Interviewer: An arginine on a loop beside the binder's strands marks this site on the small regulatory subunit of acetolactate synthase from Thermoproteota.

The target sequence is MRFTEIVKVDSKGRVTIPLVVREALNVIEGMNLILIADTDRREIILTPLPGGGENLYELRIEFKDVPGALARISSKLAELDVDQVATQCTTVKRGENAECIIIIDLSKSTRSIDEIKSELSAMEDVHFVQIKQLQHR

The starting minibinder is RIILIIMDFYDEDGNRIQIIKRVRVDPNDPKAVRQTLEEGMEAYERTREALSEQLGPEGSWILTTLYIPEPGD

A model of the two together, with the target as the first chain:
């Protein structure tokens, strides 16, 4: 089912998610949402999260955009027991750099942030890795 | 649980082709979740390649994956 509604931002920067949308997506009071904003496209995505979100981090990874690179990164995260909750990847030019922003959940991982960062940075074709905790708003 | 896979492809003029796939997975089967993500990323790479001539050298690509809980999750 698809919904289309006009919503207004108030003086405090708030917007109300319409009731029909909240009911359809089981969005309830106190639920955490991930906000992904793309300033180049002027788009905002809000998506529900399962769980409380206390172990959520933003992983930014830049890599050479060659076949299978994205899948290998995903497999490495799985090896480290790092859950991917949301991913947005872009490619500027084929065969050159790509960038992913991945919302990761570390609740099931026994690895530290530094270990995860080191493992990803050691991968072939990976140029940059940054992990920071998501801010709750 | 639904994994939503959104593929956005932009040509040199900024026109968008959007492909959205929805895959239902058992949230208690982490192997199925990981496999779905890997298959989605492979499908994205294949679709990029298939559209590359149409999109042109200055075209751009965005892959978005989201976990969407269903009622009762």
């Amino acid at each position: 089912m698809r919904f289309t509604e006009i919503v207004k931002v108030d003086s405090k920067g708030r917007v109300t998610i319409p009731l029909v949308v909240r009911e359809a997506l089981n969005v309830i009071e106190g639920m955490n949402l991930i906000l992904i904003a793309d300033t180049d496209r002027r788009e905002i995505i809000l998506t529900p999260l399962p769980g409380g979100g206390e172990n959520l981090y933003e992983l930014r990874i830049e890599f050479k955009d060659v076949p299978g690179a994205l899948a290998r990164i995903s497999s490495k995260l799985a090896e480290l027991d790092v859950d991917q909750v949301a991913t947005q990847c872009t490619t500027v030019k084929r065969g050159e750099n790509a960038e992913c922003i991945i919302i990761i959940d570390l609740s099931k991982s026994t690895r530290s942030i530094d270990e995860i960062k080191s493992e990803l940075s050691a991968m072939e074709d990976v140029h940059f890795v940054q992990i920071k905790q998501l801010q709750h708003r | 649980r639904i994994i939503l896979i959104i593929m956005d492809f932009y040509d040199e003029d900024g026109n968008r082709i959007q492909i959205i796939k929805r895959v239902r997975v058992d949230p208690n089967d982490p192997k199925a979740v990981r496999q779905t993500l890997e298959e989605g990323m492979e499908a994205y790479e294949r679709t990029r390649e298939a559209l590359s001539e149409q999109l042109g050298p200055e075209g751009s690509w965005i892959l978005t994956t989201l976990y969407i809980p269903e009622p009762g999750d």

How do they meet?

Designer: The binder's third strand pairs with the target strand from V85 to T91, near that arginine, R41. The binder's helix rests against the target helix bearing L70 and S74. Every structure and binding change here is a computational prediction, not an observation.

Interviewer: What does Y10F/I68M do to the binder?

Designer: This candidate is expected to bind about as well as the start, which remains the working design. F10 gives up tyrosine's hydrogen bond and packing with target R41, while residue 68 only grazes target T47 either way.

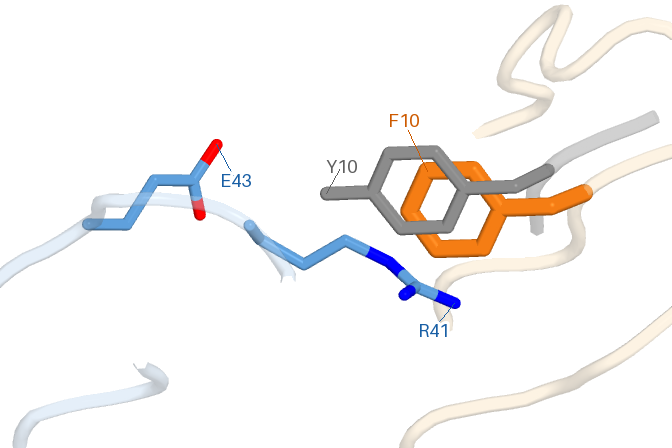
Y10F beside target R41 and E43, with the old side chain gray, the new one orange and target residues blue. Throughout, dashed lines are the polar contacts of just the one model drawn; a bond that most other predictions lack is treated as absent in the text.

Interviewer: And L66M, in the pairing strand?

Designer: Predicted binding is essentially unchanged. Methionine keeps leucine's contact with target T47 and also reaches I45, apparently to little benefit.

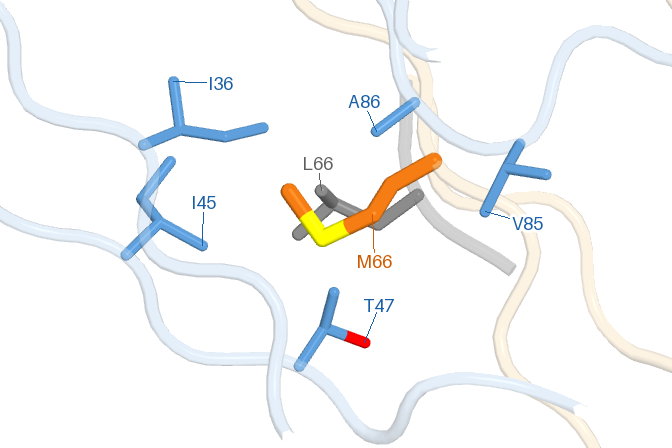
L66M near target I45 and T47.

Interviewer: What about E38Y, in the helix?

Designer: A comparable binder is expected. A hydrogen bond to target S75 gives way to packing against A71, perhaps an even trade.

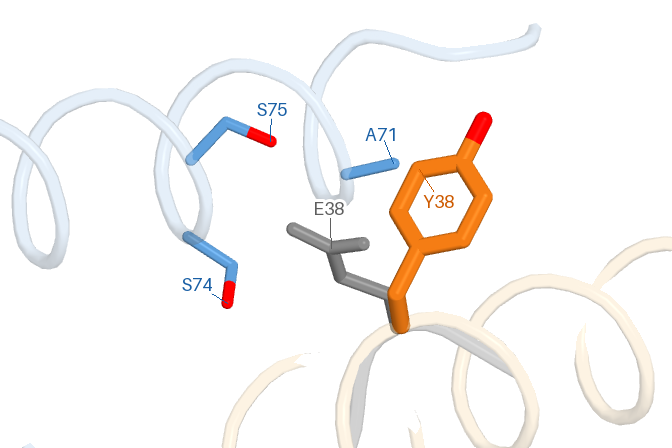
E38Y near target A71, S74 and S75.

Interviewer: How does E45D fare?

Designer: It is predicted to match the start. The shorter acid still hydrogen-bonds from the helix to the backbone of target G68, so either length seems adequate.

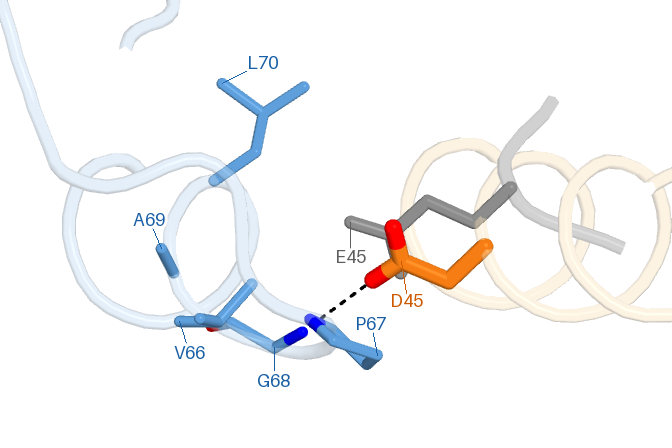
E45D beside target P67 and G68.

Interviewer: And Y67N, in the pairing strand?

Designer: This is expected to be a stronger binder, and becomes the working design. Asparagine loses the ring's packing on target Q84 but keeps the hydrogen bond to its backbone and the pairing with V85. A compact polar group may fit this strand edge more easily. Binder D8 also gains a salt bridge to target R41.

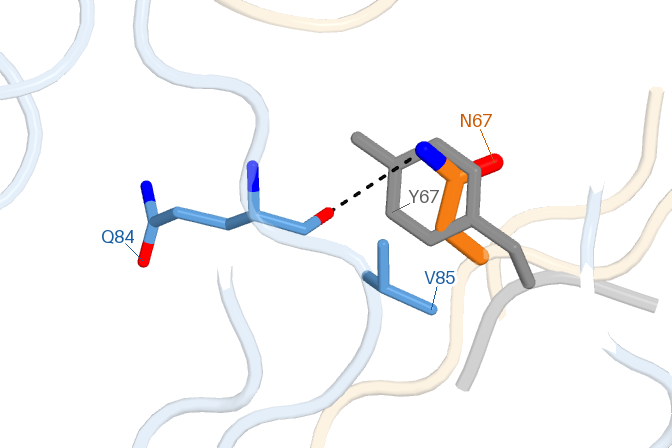
Y67N beside target Q84 and V85.

Interviewer: What does E38I do?

Designer: It gives what is expected to be a stronger binder, and is carried forward. Isoleucine replaces the hydrogen bond to target S75 with packing on S74 and S75. Tyrosine settled on A71 instead, so placement may matter more than bulk. Binder R34 gains salt bridges to target D81 and D83, though these also appear with Y10F/I68M without benefit.

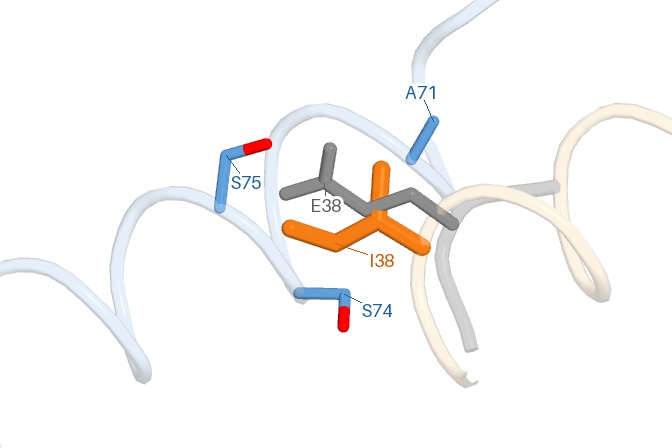
E38I near target A71, S74 and S75.

Interviewer: What about D8P/R16M/N67D?

Designer: A much weaker binder is expected. Binder positions 8 and 16 lose their salt bridges to target R41 and E43, and D67 loses the hydrogen bond to target Q84. Aspartate lacks asparagine's donor and proline can disrupt a strand, but their effects cannot be separated.

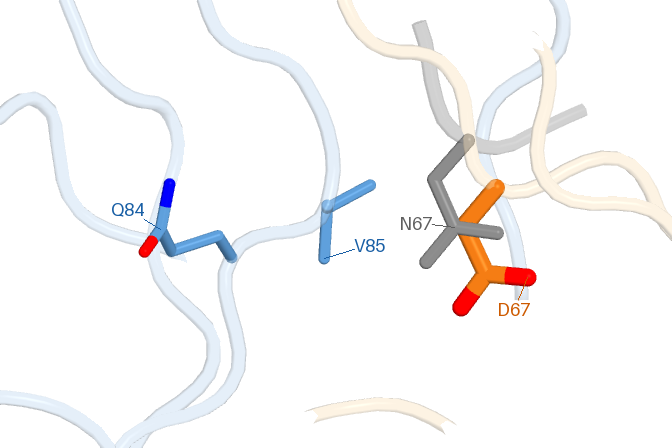
N67D beside target Q84 and V85.

Interviewer: And Q18W, in the second strand?

Designer: The candidate is expected to be a weaker binder. Glutamine only brushes target R41, and tryptophan finds no lasting partner. The cost may be indirect, since binder R34 loses target D83 and binder G56 loses target R94.

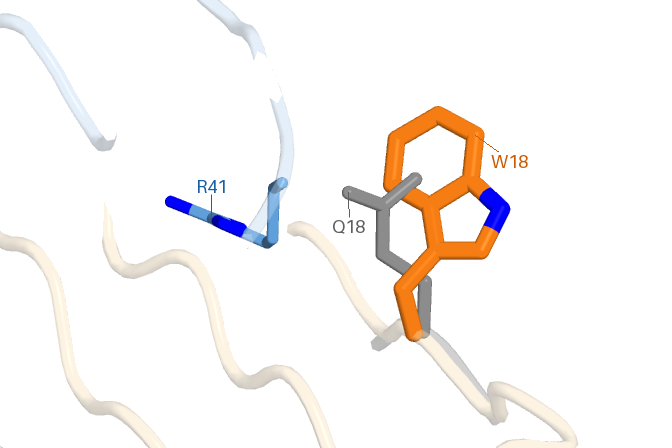
Q18W near target R41.

Interviewer: How about G56Y, in a loop?

Designer: Predicted binding holds level, so glycine stays. The hydrogen bond to target R94 comes from the binder's backbone, which either residue supplies.

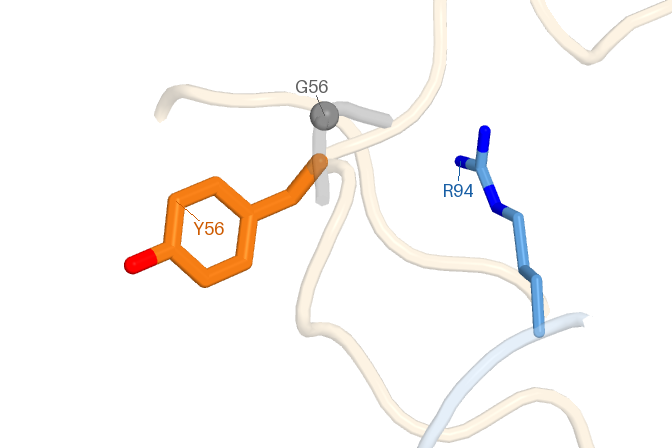
G56Y near target R94.

Interviewer: What happens with N67F?

Designer: It is expected to be a far weaker binder. Phenylalanine lies against target Q84 and V85 but loses the hydrogen bonds to both. Tyrosine kept those bonds, which suggests that their loss matters more than the ring's size.

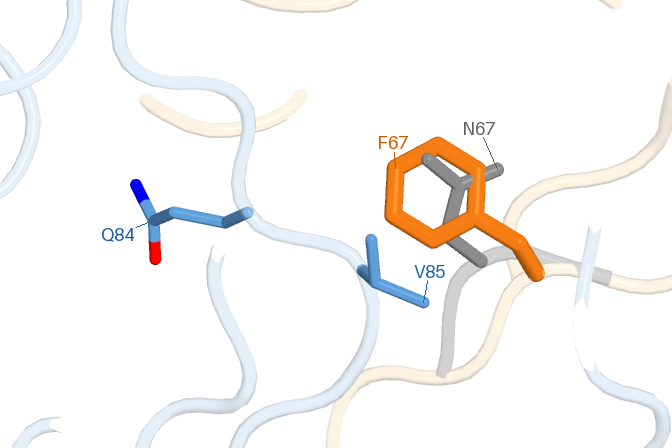
N67F beside target Q84 and V85.

Interviewer: And L37I/R48D, both in the helix?

Designer: The pair is expected to make a stronger binder, and joins the working design. Residue 37 still rests on target Q84, while residue 48 switches its salt bridge from target D65 to R94. Binder E45 also gains a hydrogen bond to the backbone of target A71. The new charge pairing may help, but neither substitution appears alone.

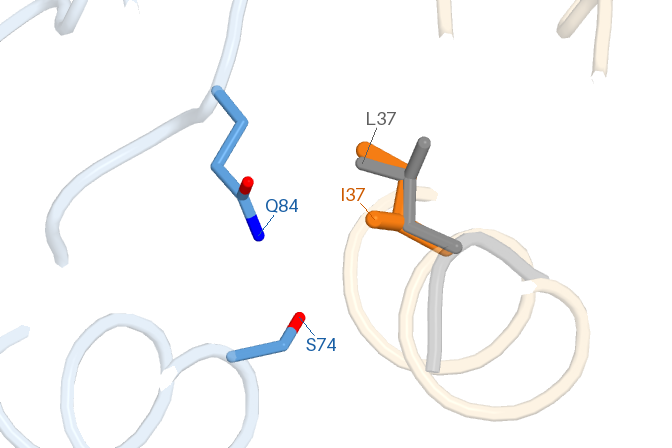
L37I near target S74 and Q84.

Interviewer: What about E45D/W61R/T65I?

Designer: A stronger binder is expected, and all three are kept. In the pairing strand, R61 exchanges tryptophan's broad packing for a salt bridge to target D65, staying paired with T91 despite the nearby positive charge of R94. Binder I65 loses threonine's side-chain contacts with target T87 but keeps the backbone pairing, and D45 still holds target G68. The salt bridge is a plausible contributor, as is a new one from binder E58 to target K93, but the credit belongs to the set.

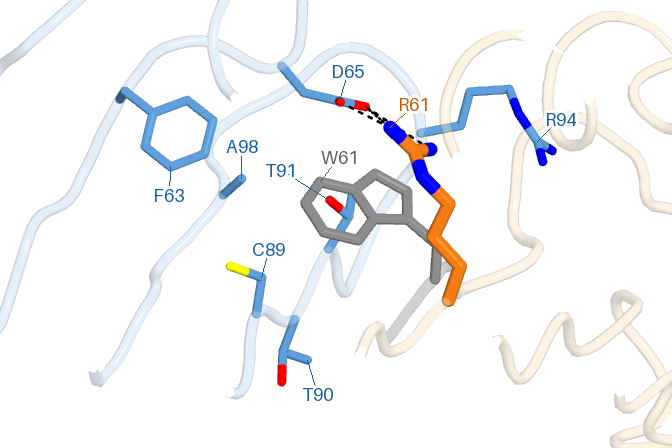
W61R near target D65, T91 and R94.

Interviewer: And Y10K/I38L/N67F?

Designer: This is expected to be a much weaker binder. Residue 10 still barely reaches target R41, L38 shifts from target S74 and S75 to A71, and F67 again loses its hydrogen bonds. Given its effect alone, N67F could explain the drop.

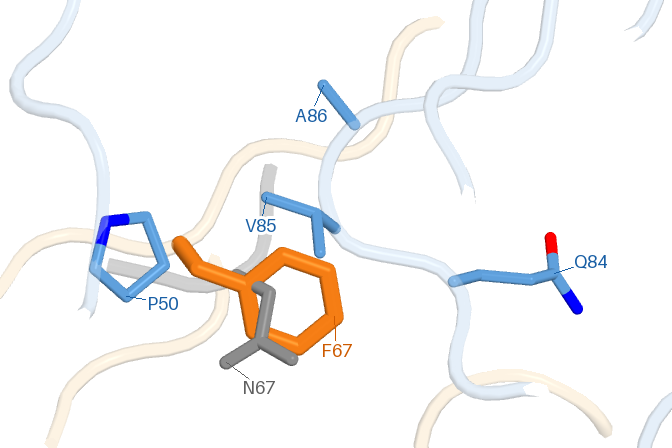
N67F near target P50, Q84, V85 and A86.

Interviewer: What does M41A do, in the helix?

Designer: Little change in binding is predicted, and methionine stays. Alanine loses target S74 but still touches L70 and A71, so the long side chain seems dispensable.

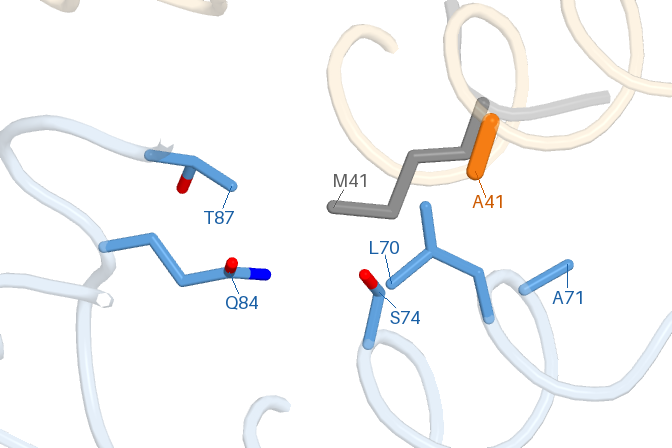
M41A near target L70, A71 and S74.

Interviewer: How about D48Q/P57Q/I68F?

Designer: Together they are expected to give a weaker binder. Slight contacts become firmer, with Q57 engaging target K93 and R94, and F68 lying on target T47 and P48. But binder 48 loses its salt bridge to target R94, and binder R61 its bridge to target D65, which may outweigh those gains.

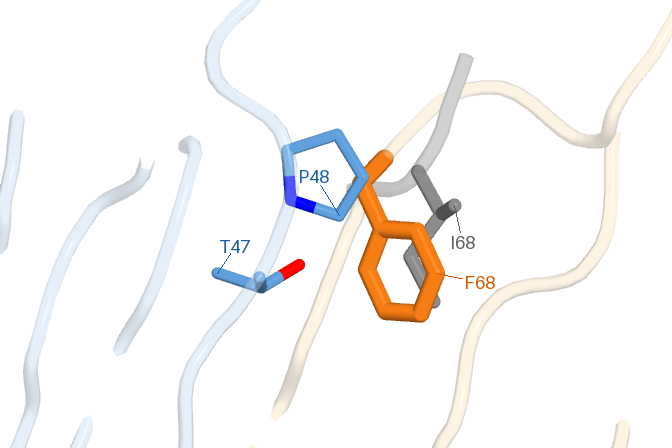
I68F beside target T47 and P48.

Interviewer: And D45K?

Designer: A weaker binder is expected. Lysine forms a salt bridge with target D65 but abandons the G68 backbone, and binder D48 ends up near the like-charged D65. Both acids can accept a backbone hydrogen bond, which lysine's side chain cannot, and that may be the difference.

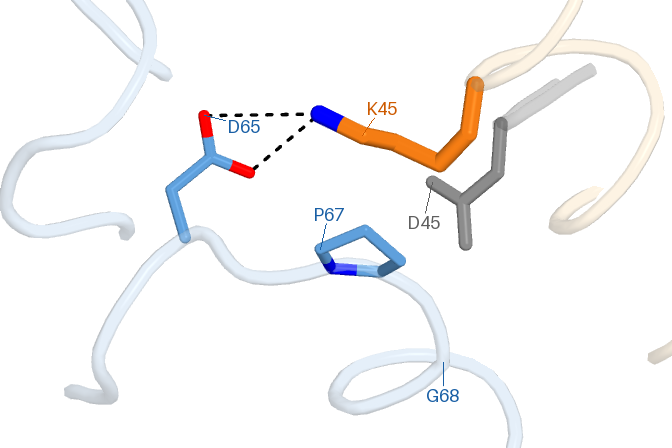
D45K near target D65, P67 and G68.

Interviewer: What about I65R/L66H/N67E?

Designer: That candidate is expected to be a weaker binder. R65 adds hydrogen bonds to target Q84 and T87, and H66 moves from target A86 to I45. E67 loses its bonds to target Q84 and V85, a likely cost, though not an isolated one.

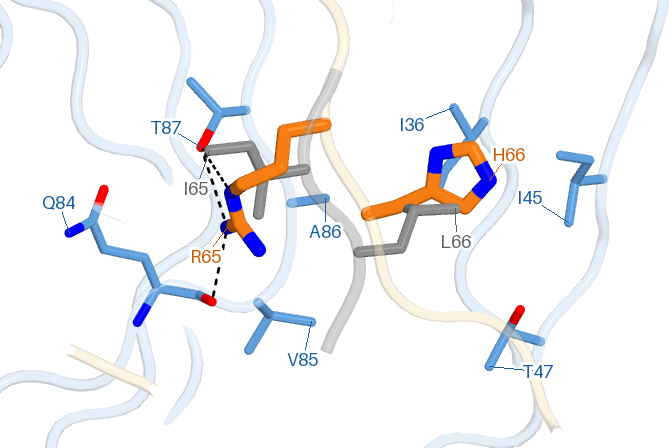
L66H and I65R near target I45, Q84, A86 and T87.

Interviewer: And R34K/D45Y/L63N?

Designer: The prediction is a far weaker binder. K34 keeps the salt bridge to target D81 but loses D83. Y45 leaves target G68 for D65 and nearby residues. N63 stays paired with target C89, though a polar side chain may suit that spot poorly. The contacts do not single out a cause.

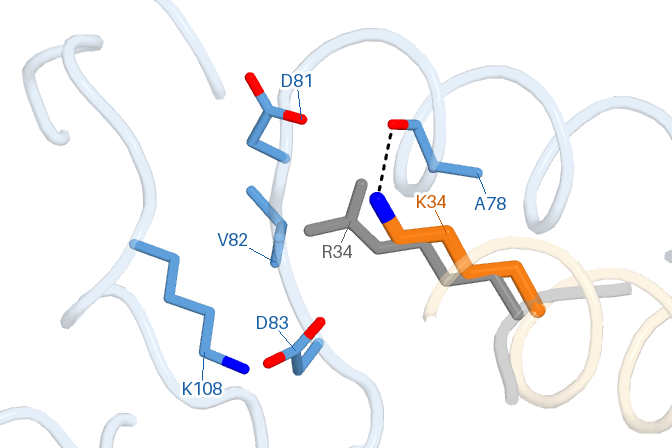
R34K near target A78, D81 and D83.

Interviewer: What does L55D/T64R do?

Designer: It is expected to be a much weaker binder. D55 loses leucine's faint contact with target R94. R64 trades a hydrogen bond to target Q88 for packing and a salt bridge to E43, but sits close to R41. That repulsion may contribute, along with lost links from binder G56 and E58 to target R94 and K93.

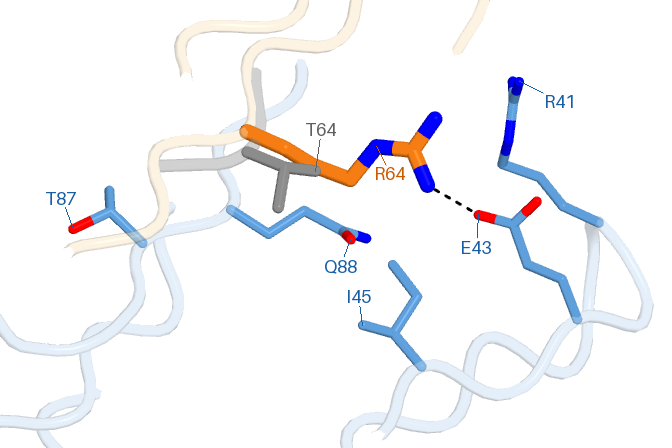
T64R near target R41, E43 and Q88.

Interviewer: Which candidate ranks highest overall?

Designer: The one carrying L37I/E38I/E45D/R48D/W61R/T65I/Y67N. It is expected to be a far stronger binder than the start, and its interface is modelled with confidence.

Its sequence is RIILIIMDFYDEDGNRIQIIKRVRVDPNDPKAVRQTIIEGMEAYDRTDEALSEQLGPEGSRILTILNIPEPGD

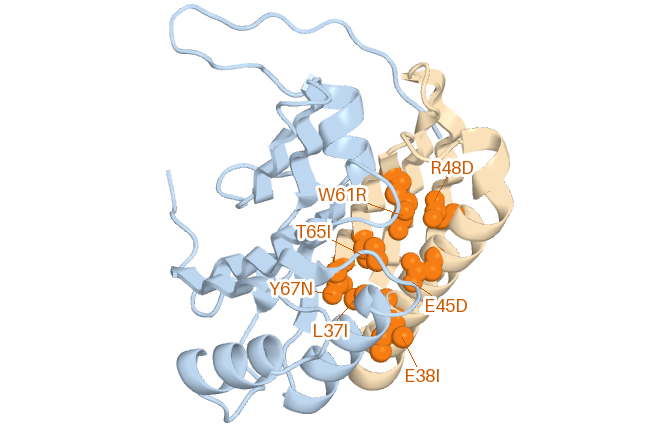
The final complex, with the target pale blue, the binder pale orange and side chains that differ from the start as orange spheres.

Interviewer: What does this target want from a binder?

Designer: The predictions favor a strand whose backbone at 61, 63, 65 and 67 pairs with target T91, C89, T87 and V85. The clearest side-chain preferences are asparagine at 67, bonding to the backbone of target Q84, and isoleucine at 38, against target S74 and S75. Position 45 suits an acid of either length facing target G68, and 41 accepts a small or long nonpolar residue.

Less certainly, since the evidence comes from combined substitutions, they favor complementary charges: binder R34 with target D81 and D83, binder D48 with target R94, and binder R61 with target D65. They disfavor phenylalanine at 67, lysine at 45 and tryptophan at 18, and possibly acids at 67 or arginine at 64. Extra packing appears to be a poor exchange for hydrogen bonds to the target's backbone.